User: The target is a DUF6894 domain-containing protein from an unclassified Mesorhizobium, and the binder is an antibody Fv.

Target sequence: MPRYFFDINANGRHTADEIGVNLNSPDDVRHAVSWTLTAIAMEAKQPGPRSYIASVRDEFGDVVYTATLTFTDTFDEARRLP

Starting design: VH: QVQLQESGPGLVKPSETLSLTCTVSGFSVSDYDLHWVRQAPGKGLEWLGVIYSSGSTSYNTPFTSRLTISVDTSKNQFSLKLSSVTAADTAVYYCAREFQHAFDHWGQGTLVTVSS VL: EIVLTQSPDFQSVTPKEKVTITCRASQSVSFNLHWYQQKPDQSPKLLIKHISLLLSGIPSRFSGSGSGTDFTLTINSLEAEDAATYYCQQLGSGTSTFGQGTKLEIK

Predicted structure:
């Protein structure tokens, strides 16, 4: 089962994956990255704009997949939140 | 190589303060959220608290009045202090690193016995 | 507080059998549900993160599934080295809890 490493940049803070996960196919990589970014974003401690960039490396150290999850918001002046 | 190692006294008297230090290597304490977990003999894992990379803390409810977690970035260490200990605080204490919201690396654990 | 209840507390199993361990949460949990293995006198070892992502170096006989309040760790063909205590864990809202543990022994 091929081994992949998910390095995450969360709002400019970079963390490297030293352990990795085992995945069988390119579709599995795509689902696992989306799953991981969603899990990270759900536990965000602060409201406001956020950006999470995943760089997936294979066993040879090459980046084979990149994904970005962003949250942005805008206040409507006519309907200000309380 | 990512490593975490707990250190501190193995024996603490009742009513005193239990003090432990986790020394880490292979990463900076300022880049990760860092946790303390304990396990009483023959029992399950009990989460104690976290120090976030921001420096703020969150503690498990039973420990909020007795627990302090702190970090020393110059030594690449973080620490636990638990005041007013009783025999119920006898446990193996683990430090752990949070990566992607899971605890991917753990220290070896250190047994602390609270006894007269 | 979210309480995680594992079932069974203990199971004596024969090698090559399929083993299923459940973790039920007192309220819905997010994707941050993880499984750990702990052998006697060792620290816990992360097996599966985010419900179903198998960590590298963990045998493929281990798998995880579930959603909401009901989660499962499966060992498809038990091996003697799998005798250990297994814990589920959730992390959310600045807190974390562990299940009470499931101890597996080999018959």
């Amino acid at each position: 089962m091929p081994r992949y490493f998910f390095d995450i940049n969360a709002n400019g803070r970079h963390t490297a994956d030293e352990i990795g996960v085992n995945l069988n196919s390119p579709d599995d990589v795509r689902h696992a990255v989306s799953w991981t970014l969603t899990a990270i974003a759900m536990e965000a401690k602060q409201p406001g704009p956020r950006s999470y960039i995943a760089s997936v490396r294979d066993e040879f150290g090459d980046v084979v997949y990149t994904a970005t999850l962003t949250f942005t918001d805008t206040f409507d002046e006519a309907r200000r939140l309380p | 190589q990512v490593q975490l190692q707990e250190s501190g006294p193995g024996l603490v008297k009742p009513s005193e303060t239990l003090s432990l230090t986790c020394t880490v290597s292979g990463f900076s304490v300022s880049d990760y959220d860092l946790h303390w977990v304990r396990q009483a003999p023959g029992k399950g894992l009990e989460w104690l608290g976290v120090i976030y990379s921001s420096g703020s803390t969150s503690y498990n409810t039973p420990f909020t009045s007795r627990l302090t977690i702190s970090v020393d970035t110059s030594k690449n260490q973080f620490s636990l202090k638990l005041s007013s200990v009783t025999a119920a605080d006898t446990a193996v204490y683990y430090c752990a690193r949070e990566f992607q919201h899971a605890f991917d690396h753990w220290g070896q654990g250190t047994l602390v016995t609270v006894s007269s | 507080e979210i309480v995680l209840t594992q079932s069974p507390d203990f199971q004596s199993v024969t090698p090559k059998e399929k083993v299923t361990i459940t973790c039920r949460a007192s309220q819905s949990v997010s994707f941050n549900l993880h499984w750990y293995q702990q052998k006697p006198d060792q620290s816990p070892k992360l097996l599966i993160k985010h419900i179903s992502l198998l960590l590298s170096g963990i045998p493929s006989r281990f798998s995880g599934s579930g959603s909401g309040t009901d989660f499962t760790l499966t060992i498809n063909s038990l091996e003697a080295e799998d005798a250990a205590t297994y814990y589920c864990q959730q992390l959310g809202s600045g807190t974390s809890t562990f299940g009470q543990g499931t101890k597996l022994e080999i018959k």

Where is the site?

Reply: It spans a helical face from A32 to E43, nearby K45, strand residues including F6, I8, R13 and T15, and loop residues including R3 and A16 to N22. Binder residues carry HC or LC for the heavy or light chain, each numbered sequentially, and unlabelled residues are the target's. All structures and outcomes here are computed rather than measured.

User: HC Y32 rests on T15, LC L53 on A32 and W35, and LC L55 on I19. Do HC Y32G, LC L53I and LC L55I make a better binder?

Reply: No, a far worse one is predicted, so the starting design stays the incumbent, the best so far. The variant has no reliable placement on the target. Glycine's loss of packing and isoleucine's earlier branching are both possible causes.

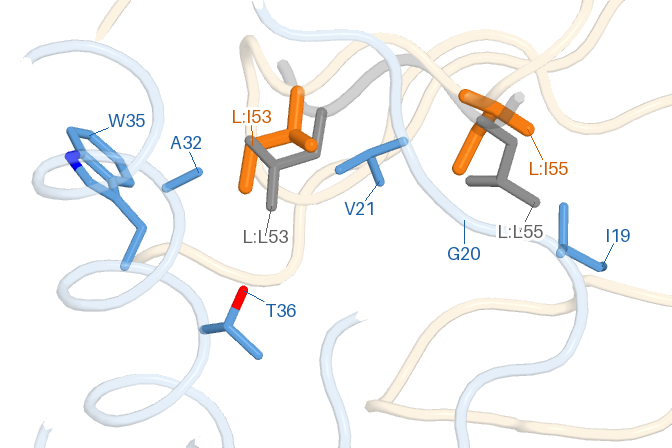
LC L53I and LC L55I near I19, A32 and W35, with old side chains gray, new ones orange and target residues blue. Throughout, dashed lines are the polar contacts of just the one model drawn; the description keeps to bonds found in a majority of the models.

User: HC R97 forms a salt bridge with E18, and LC S56 hydrogen-bonds to R3 and the G20 backbone. Is the HC R97N, LC S56H variant going to bind worse?

Reply: Yes, much worse in the prediction. LC H56 keeps those bonds and adds one to N22, but HC N97 has no stable contact, and HC V2 also leaves E18. Losing the charge pair is the likeliest cost.

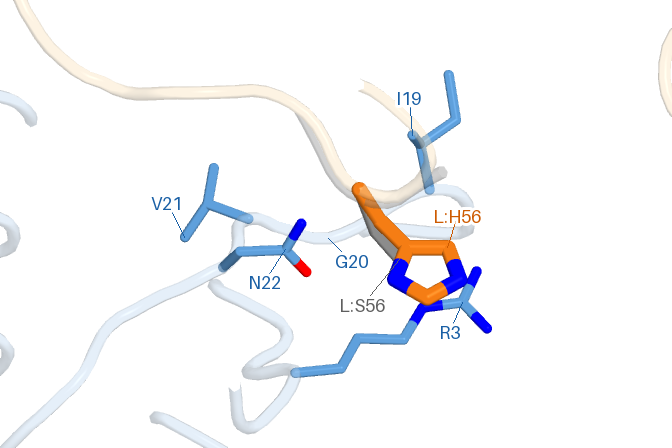
LC S56H beside R3, G20 and N22.

User: HC S58 has no stable contact, HC Q100 bonds to the F6 backbone and touches I8 and I40, and LC F31 covers W35, T38 and A39. Classify the effect of HC S58D, HC Q100H and LC F31L on binding.

Reply: Increased, as predicted, and the incumbent now carries all three. HC D58 forms a salt bridge with K45, HC H100 keeps the backbone bond while adding packing against F6 and T36, and LC L31 also reaches M42. Charge pairing and a closer fit could each contribute.

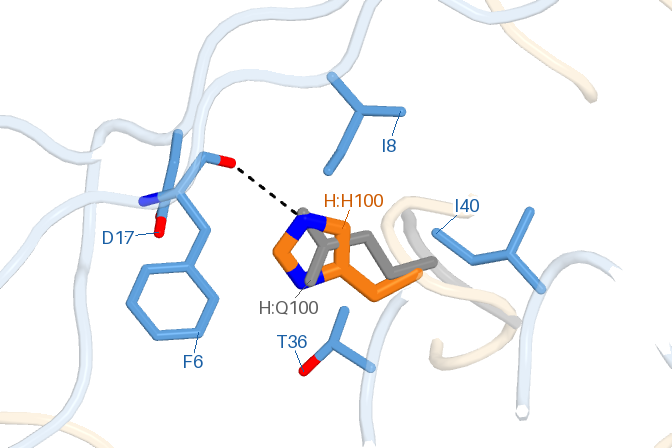
HC Q100H among F6, I8, T36 and I40.

User: LC L31 now reaches M42, and LC S56 still bonds to R3. How would you rate LC L31F with LC S56N?

Reply: Harmful to predicted binding, most likely. LC N56 gains backbone partners at I19, V21 and N22 but drops the R3 bond, and LC F31 loses M42. The new bonds apparently do not repay those losses.

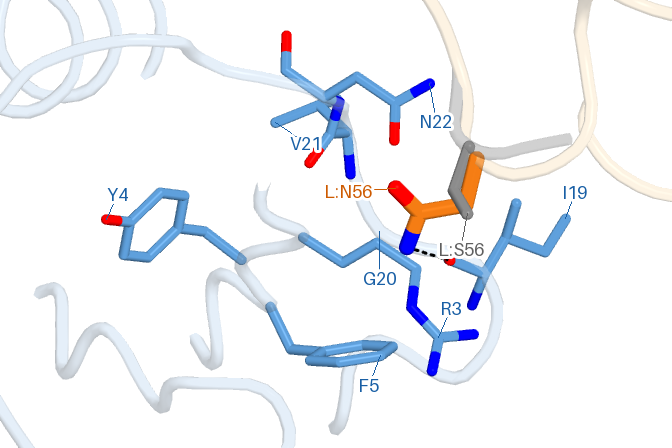
LC S56N with R3 and the loop from I19 to N22.

User: HC R97 pairs with E18, HC F99 lies along T15, A16 and D17, and LC I51 touches W35. With HC R97K, HC F99Y and LC I51P, would binding get stronger?

Reply: No, it is expected to weaken sharply. HC Y99 adds bonds to the F6, T15 and D17 backbones, but HC K97 and LC P51 make no lasting contact. Positive charge alone may not replace arginine's reach and forked tip, and proline may distort its loop.

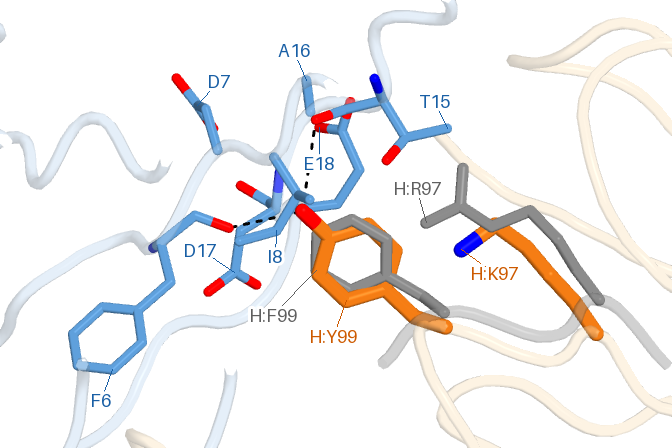
HC F99Y and HC R97K near F6 and T15 through E18.

User: HC D31 bonds to R13 through its backbone, and HC H100 bonds to the F6 backbone. True or false: HC D31N with HC H100F makes a weaker binder.

Reply: True, it is modelled as weaker. HC N31 keeps its bond, while HC F100 touches I8, T15 and I40 but loses F6 and T36. A ring without nitrogen cannot make histidine's hydrogen bond, which may explain the decline.

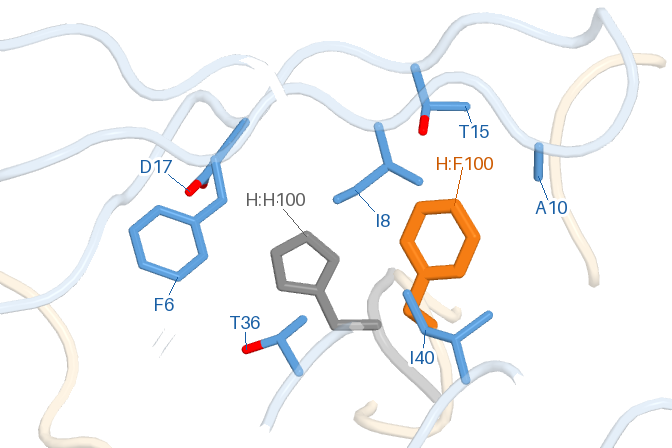
HC H100F among F6, I8, T15 and I40.

User: LC K49, in the framework, grazes V21, and LC L55 sits against I19. Do LC K49H and LC L55H improve the binder?

Reply: No, it is predicted to be far worse. No trustworthy complex emerges, so contacts cannot explain it, though a polar ring may be a poor partner for the nonpolar I19.

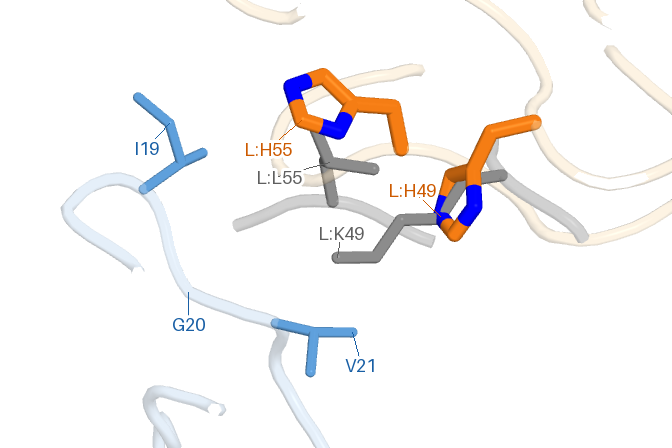
LC L55H and LC K49H beside I19, G20 and V21.

User: HC D33 brushes R13, LC G92 brushes E43, and LC L54 pairs backbone to backbone with N22. Is the HC D33N, LC L54Y, LC G92N variant going to bind worse?

Reply: Yes, by a wide computed margin. HC N33 loses its faint contact, LC Y54 keeps the backbone bond, LC N92 still only skims E43, and LC L91 settles against E43. These small shifts do not explain so large a drop.

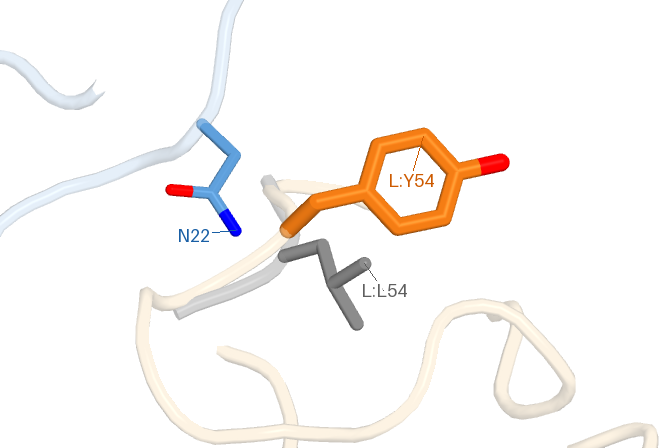
LC L54Y next to N22.

User: LC N32 hydrogen-bonds to the A39 backbone and to E43, while LC S52 just reaches W35. Is binding increased, decreased or unchanged by LC N32T with LC S52T?

Reply: Decreased, by prediction. LC T32 touches E43 but makes neither bond, LC L31 loses M42, and LC T52 remains at the edge of W35. Threonine is probably too short to stand in for the amide.

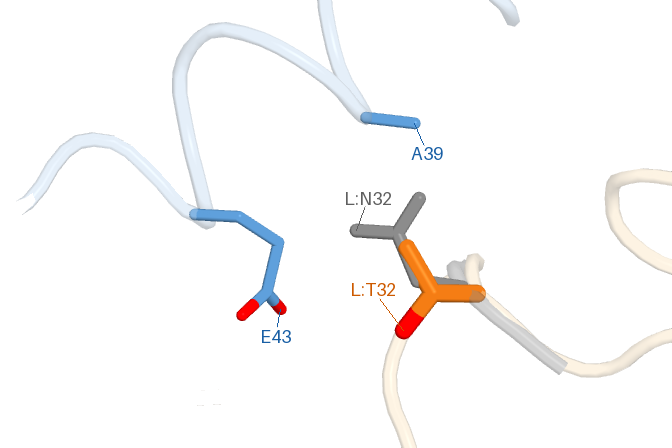
LC N32T with A39 and E43.

User: HC D31S and LC N32S change the residue whose backbone holds R13 and that same link to A39 and E43. How do they rate?

Reply: Most likely harmful to modelled binding. HC S31 preserves the backbone bond, but LC S32 hardly reaches either partner. This again suggests that asparagine's length and amide suit the helix.

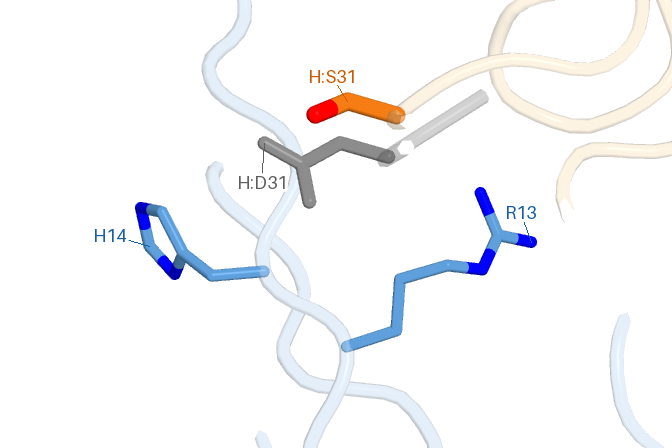
HC D31S beside R13 and H14.

User: HC Y32 touches T15 and bonds to the A16 backbone, HC S53 grazes R13, and HC F99 lines T15 to D17. Would HC Y32F, HC S53D and HC F99Y strengthen binding?

Reply: No, it is predicted to weaken instead. HC D53 gains a salt bridge with R13 and HC Y99 again bonds to the target's backbone, while HC F32 loses the A16 bond. That loss may matter, or the new polar groups may not recover the cost of shedding water.

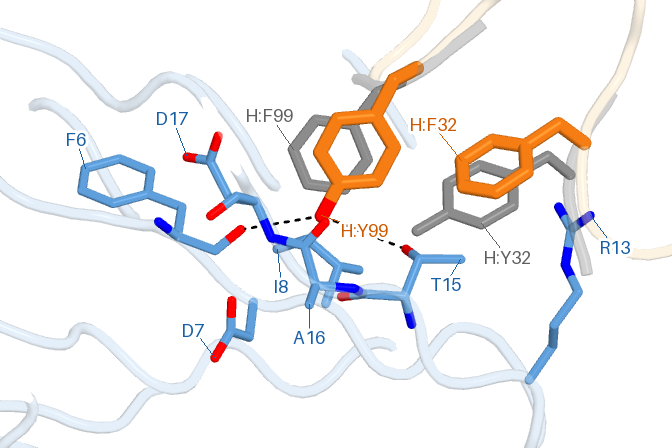
HC F99Y and HC Y32F around F6, T15, A16 and D17.

User: LC H50 has a backbone bond to W35 and touches T36 and A39, and LC L53 leans on A32 and W35. True or false: LC H50I with LC L53I weakens binding.

Reply: True, the prediction is weaker. LC I50 lies against W35, T36 and A39 without the bond, and LC I53 trades W35 for V21. The loop may sit less snugly around the tryptophan.

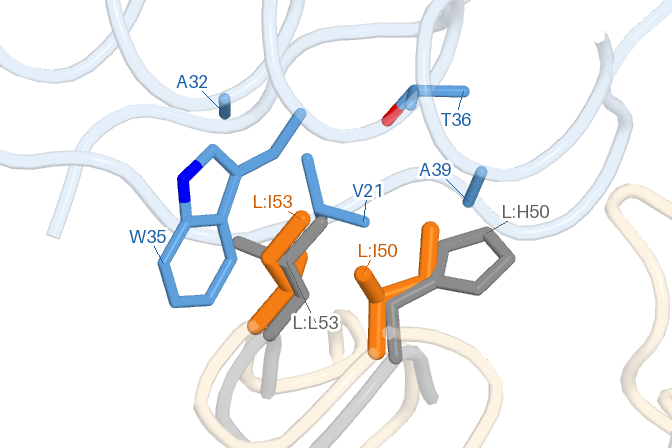
LC H50I and LC L53I near V21, A32, W35 and A39.

User: HC Y32 holds T15 and A16, LC L55 meets I19, and LC G92 skims E43. Do HC Y32R, LC L55F and LC G92D make a better binder?

Reply: No, a much worse one is expected. Its placement is too uncertain to read contacts from. Lost tyrosine contacts, crowding at I19 and repulsion from E43 are all possibilities.

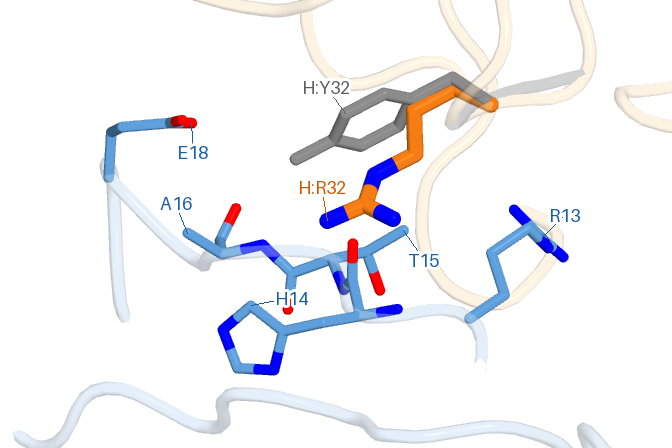
HC Y32R laid onto the earlier design's pose, near R13, T15, A16 and E18.

User: HC F99 lines T15 to D17, LC N32 bonds to A39 and E43, and LC L91 lightly meets E43. Will the HC F99W, LC N32E, LC L91I variant bind worse?

Reply: Yes, far worse as modelled. HC W99 additionally reaches F6 and I8, but LC E32 loses the bonds and LC I91 loses contact. LC L31 also leaves M42, and LC L53 leaves W35. An acid beside E43 plausibly pushes the light chain off the helix.

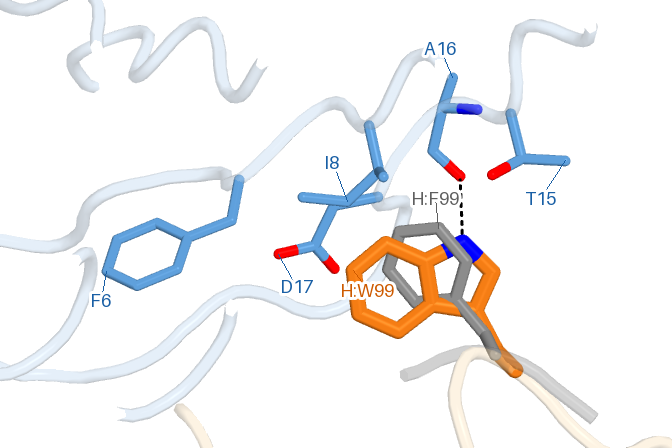
HC F99W among F6, I8, T15, A16 and D17.

User: LC I51 touches W35, and LC S56 bonds to R3 and G20. How would you classify the effect of LC I51M with LC S56W?

Reply: Predicted binding is decreased. LC M51 still touches W35, and LC W56 keeps the G20 backbone bond but only rests against R3. The lost hydrogen bond or the added bulk could be responsible.

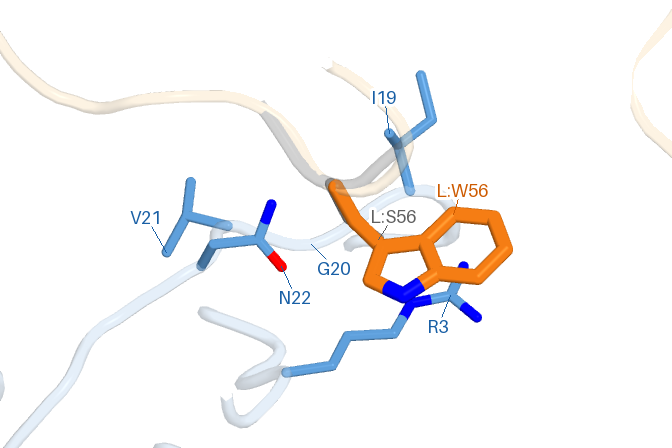
LC S56W beside R3, I19 and G20.

User: HC F99 lies along T15, A16 and D17, and LC S52 only grazes W35. Rate HC F99L with LC S52I.

Reply: Beneficial to predicted binding, most likely, and both mutations join the incumbent. HC L99 covers the same residues with less bulk, and LC I52 takes over from LC I51 against W35. Either nonpolar side chain may fit better, but their effects cannot be separated.

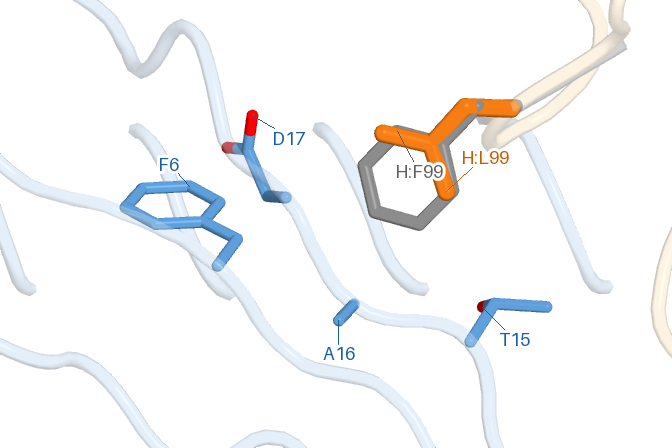
HC F99L with F6, T15, A16 and D17.

User: In this incumbent, LC L55 touches I19 and has a backbone bond to N22, while LC S56 rests on R3 and bonds to the I19 and G20 backbones. Would LC L55D with LC S56T bind more strongly?

Reply: No, computed binding weakens greatly. LC T56 adds bonds to the target's backbone, but LC D55 scarcely reaches I19, and LC L54 loses its pairing with N22. Despite new bonds elsewhere, a charge against I19 probably unseats this stretch.

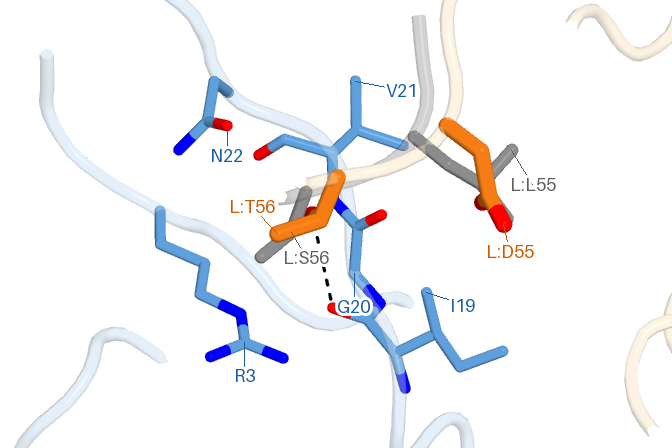
LC S56T and LC L55D near R3 and I19 through N22.

User: HC H100 nestles among F6, I8, T36 and I40, and LC L54 pairs with the N22 backbone. True or false: HC H100L with LC L54T makes a weaker binder.

Reply: True, it is predicted to be much weaker. LC T54 keeps the pairing, but HC L100 retains only I8 and I40. HC L99 loses A16 and HC H105 loses a bond to E18, although HC D33 gains a salt bridge with R13. Leucine seems to fill this pocket less well than histidine.

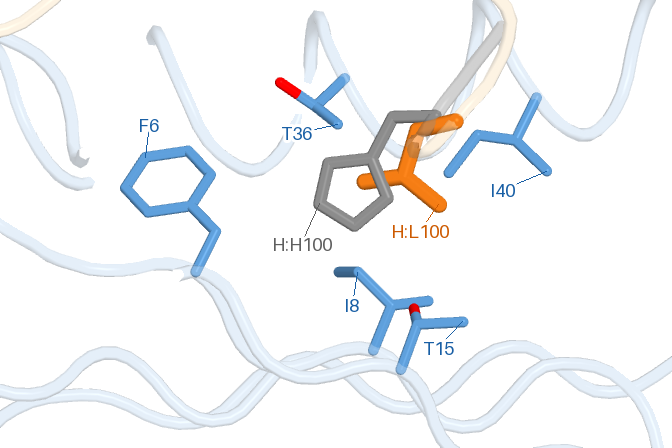
HC H100L among F6, I8, T36 and I40.

User: Which design comes out best overall?

Reply: The incumbent carrying HC S58D, HC F99L, HC Q100H, LC F31L and LC S52I. It is predicted to bind far better than the start, with a confidently modelled interface.

Final design: VH: QVQLQESGPGLVKPSETLSLTCTVSGFSVSDYDLHWVRQAPGKGLEWLGVIYSSGSTDYNTPFTSRLTISVDTSKNQFSLKLSSVTAADTAVYYCARELHHAFDHWGQGTLVTVSS VL: EIVLTQSPDFQSVTPKEKVTITCRASQSVSLNLHWYQQKPDQSPKLLIKHIILLLSGIPSRFSGSGSGTDFTLTINSLEAEDAATYYCQQLGSGTSTFGQGTKLEIK

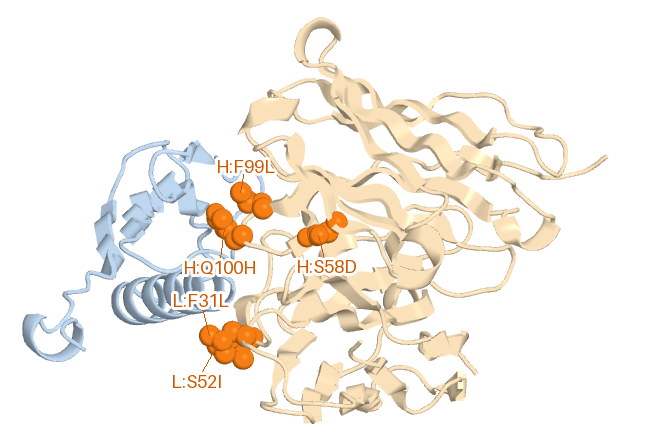
The whole final complex, with the target pale blue, the binder pale orange and side chains that differ from the start as orange spheres.

User: What does this target want from a binder?

Reply: The mutations come in groups, so preferences at single positions are inferences. In the heavy chain, the predictions favor arginine at HC 97 to pair with E18, histidine at HC 100 among F6, I8, T36 and I40, a compact nonpolar leucine at HC 99, and tyrosine at HC 32 for T15 and A16. The case for HC D58 is less certain, since its K45 salt bridge is absent from the final interface.

Along the helix, they favor aliphatic side chains at LC 31, LC 52 and LC 53 around W35, histidine at LC 50, and asparagine at LC 32 for the A39 backbone. Along the loop, they favor leucine at LC 55 against I19 and a small serine at LC 56, with the backbone pairing to G20 and N22 intact.

They disfavor acids facing I19 or E43, shorter residues at HC 97 or LC 32, larger rings at HC 99, and purely nonpolar replacements at HC 100. Extra hydrogen bonds do not rescue predicted binding in the variants that give up these contacts.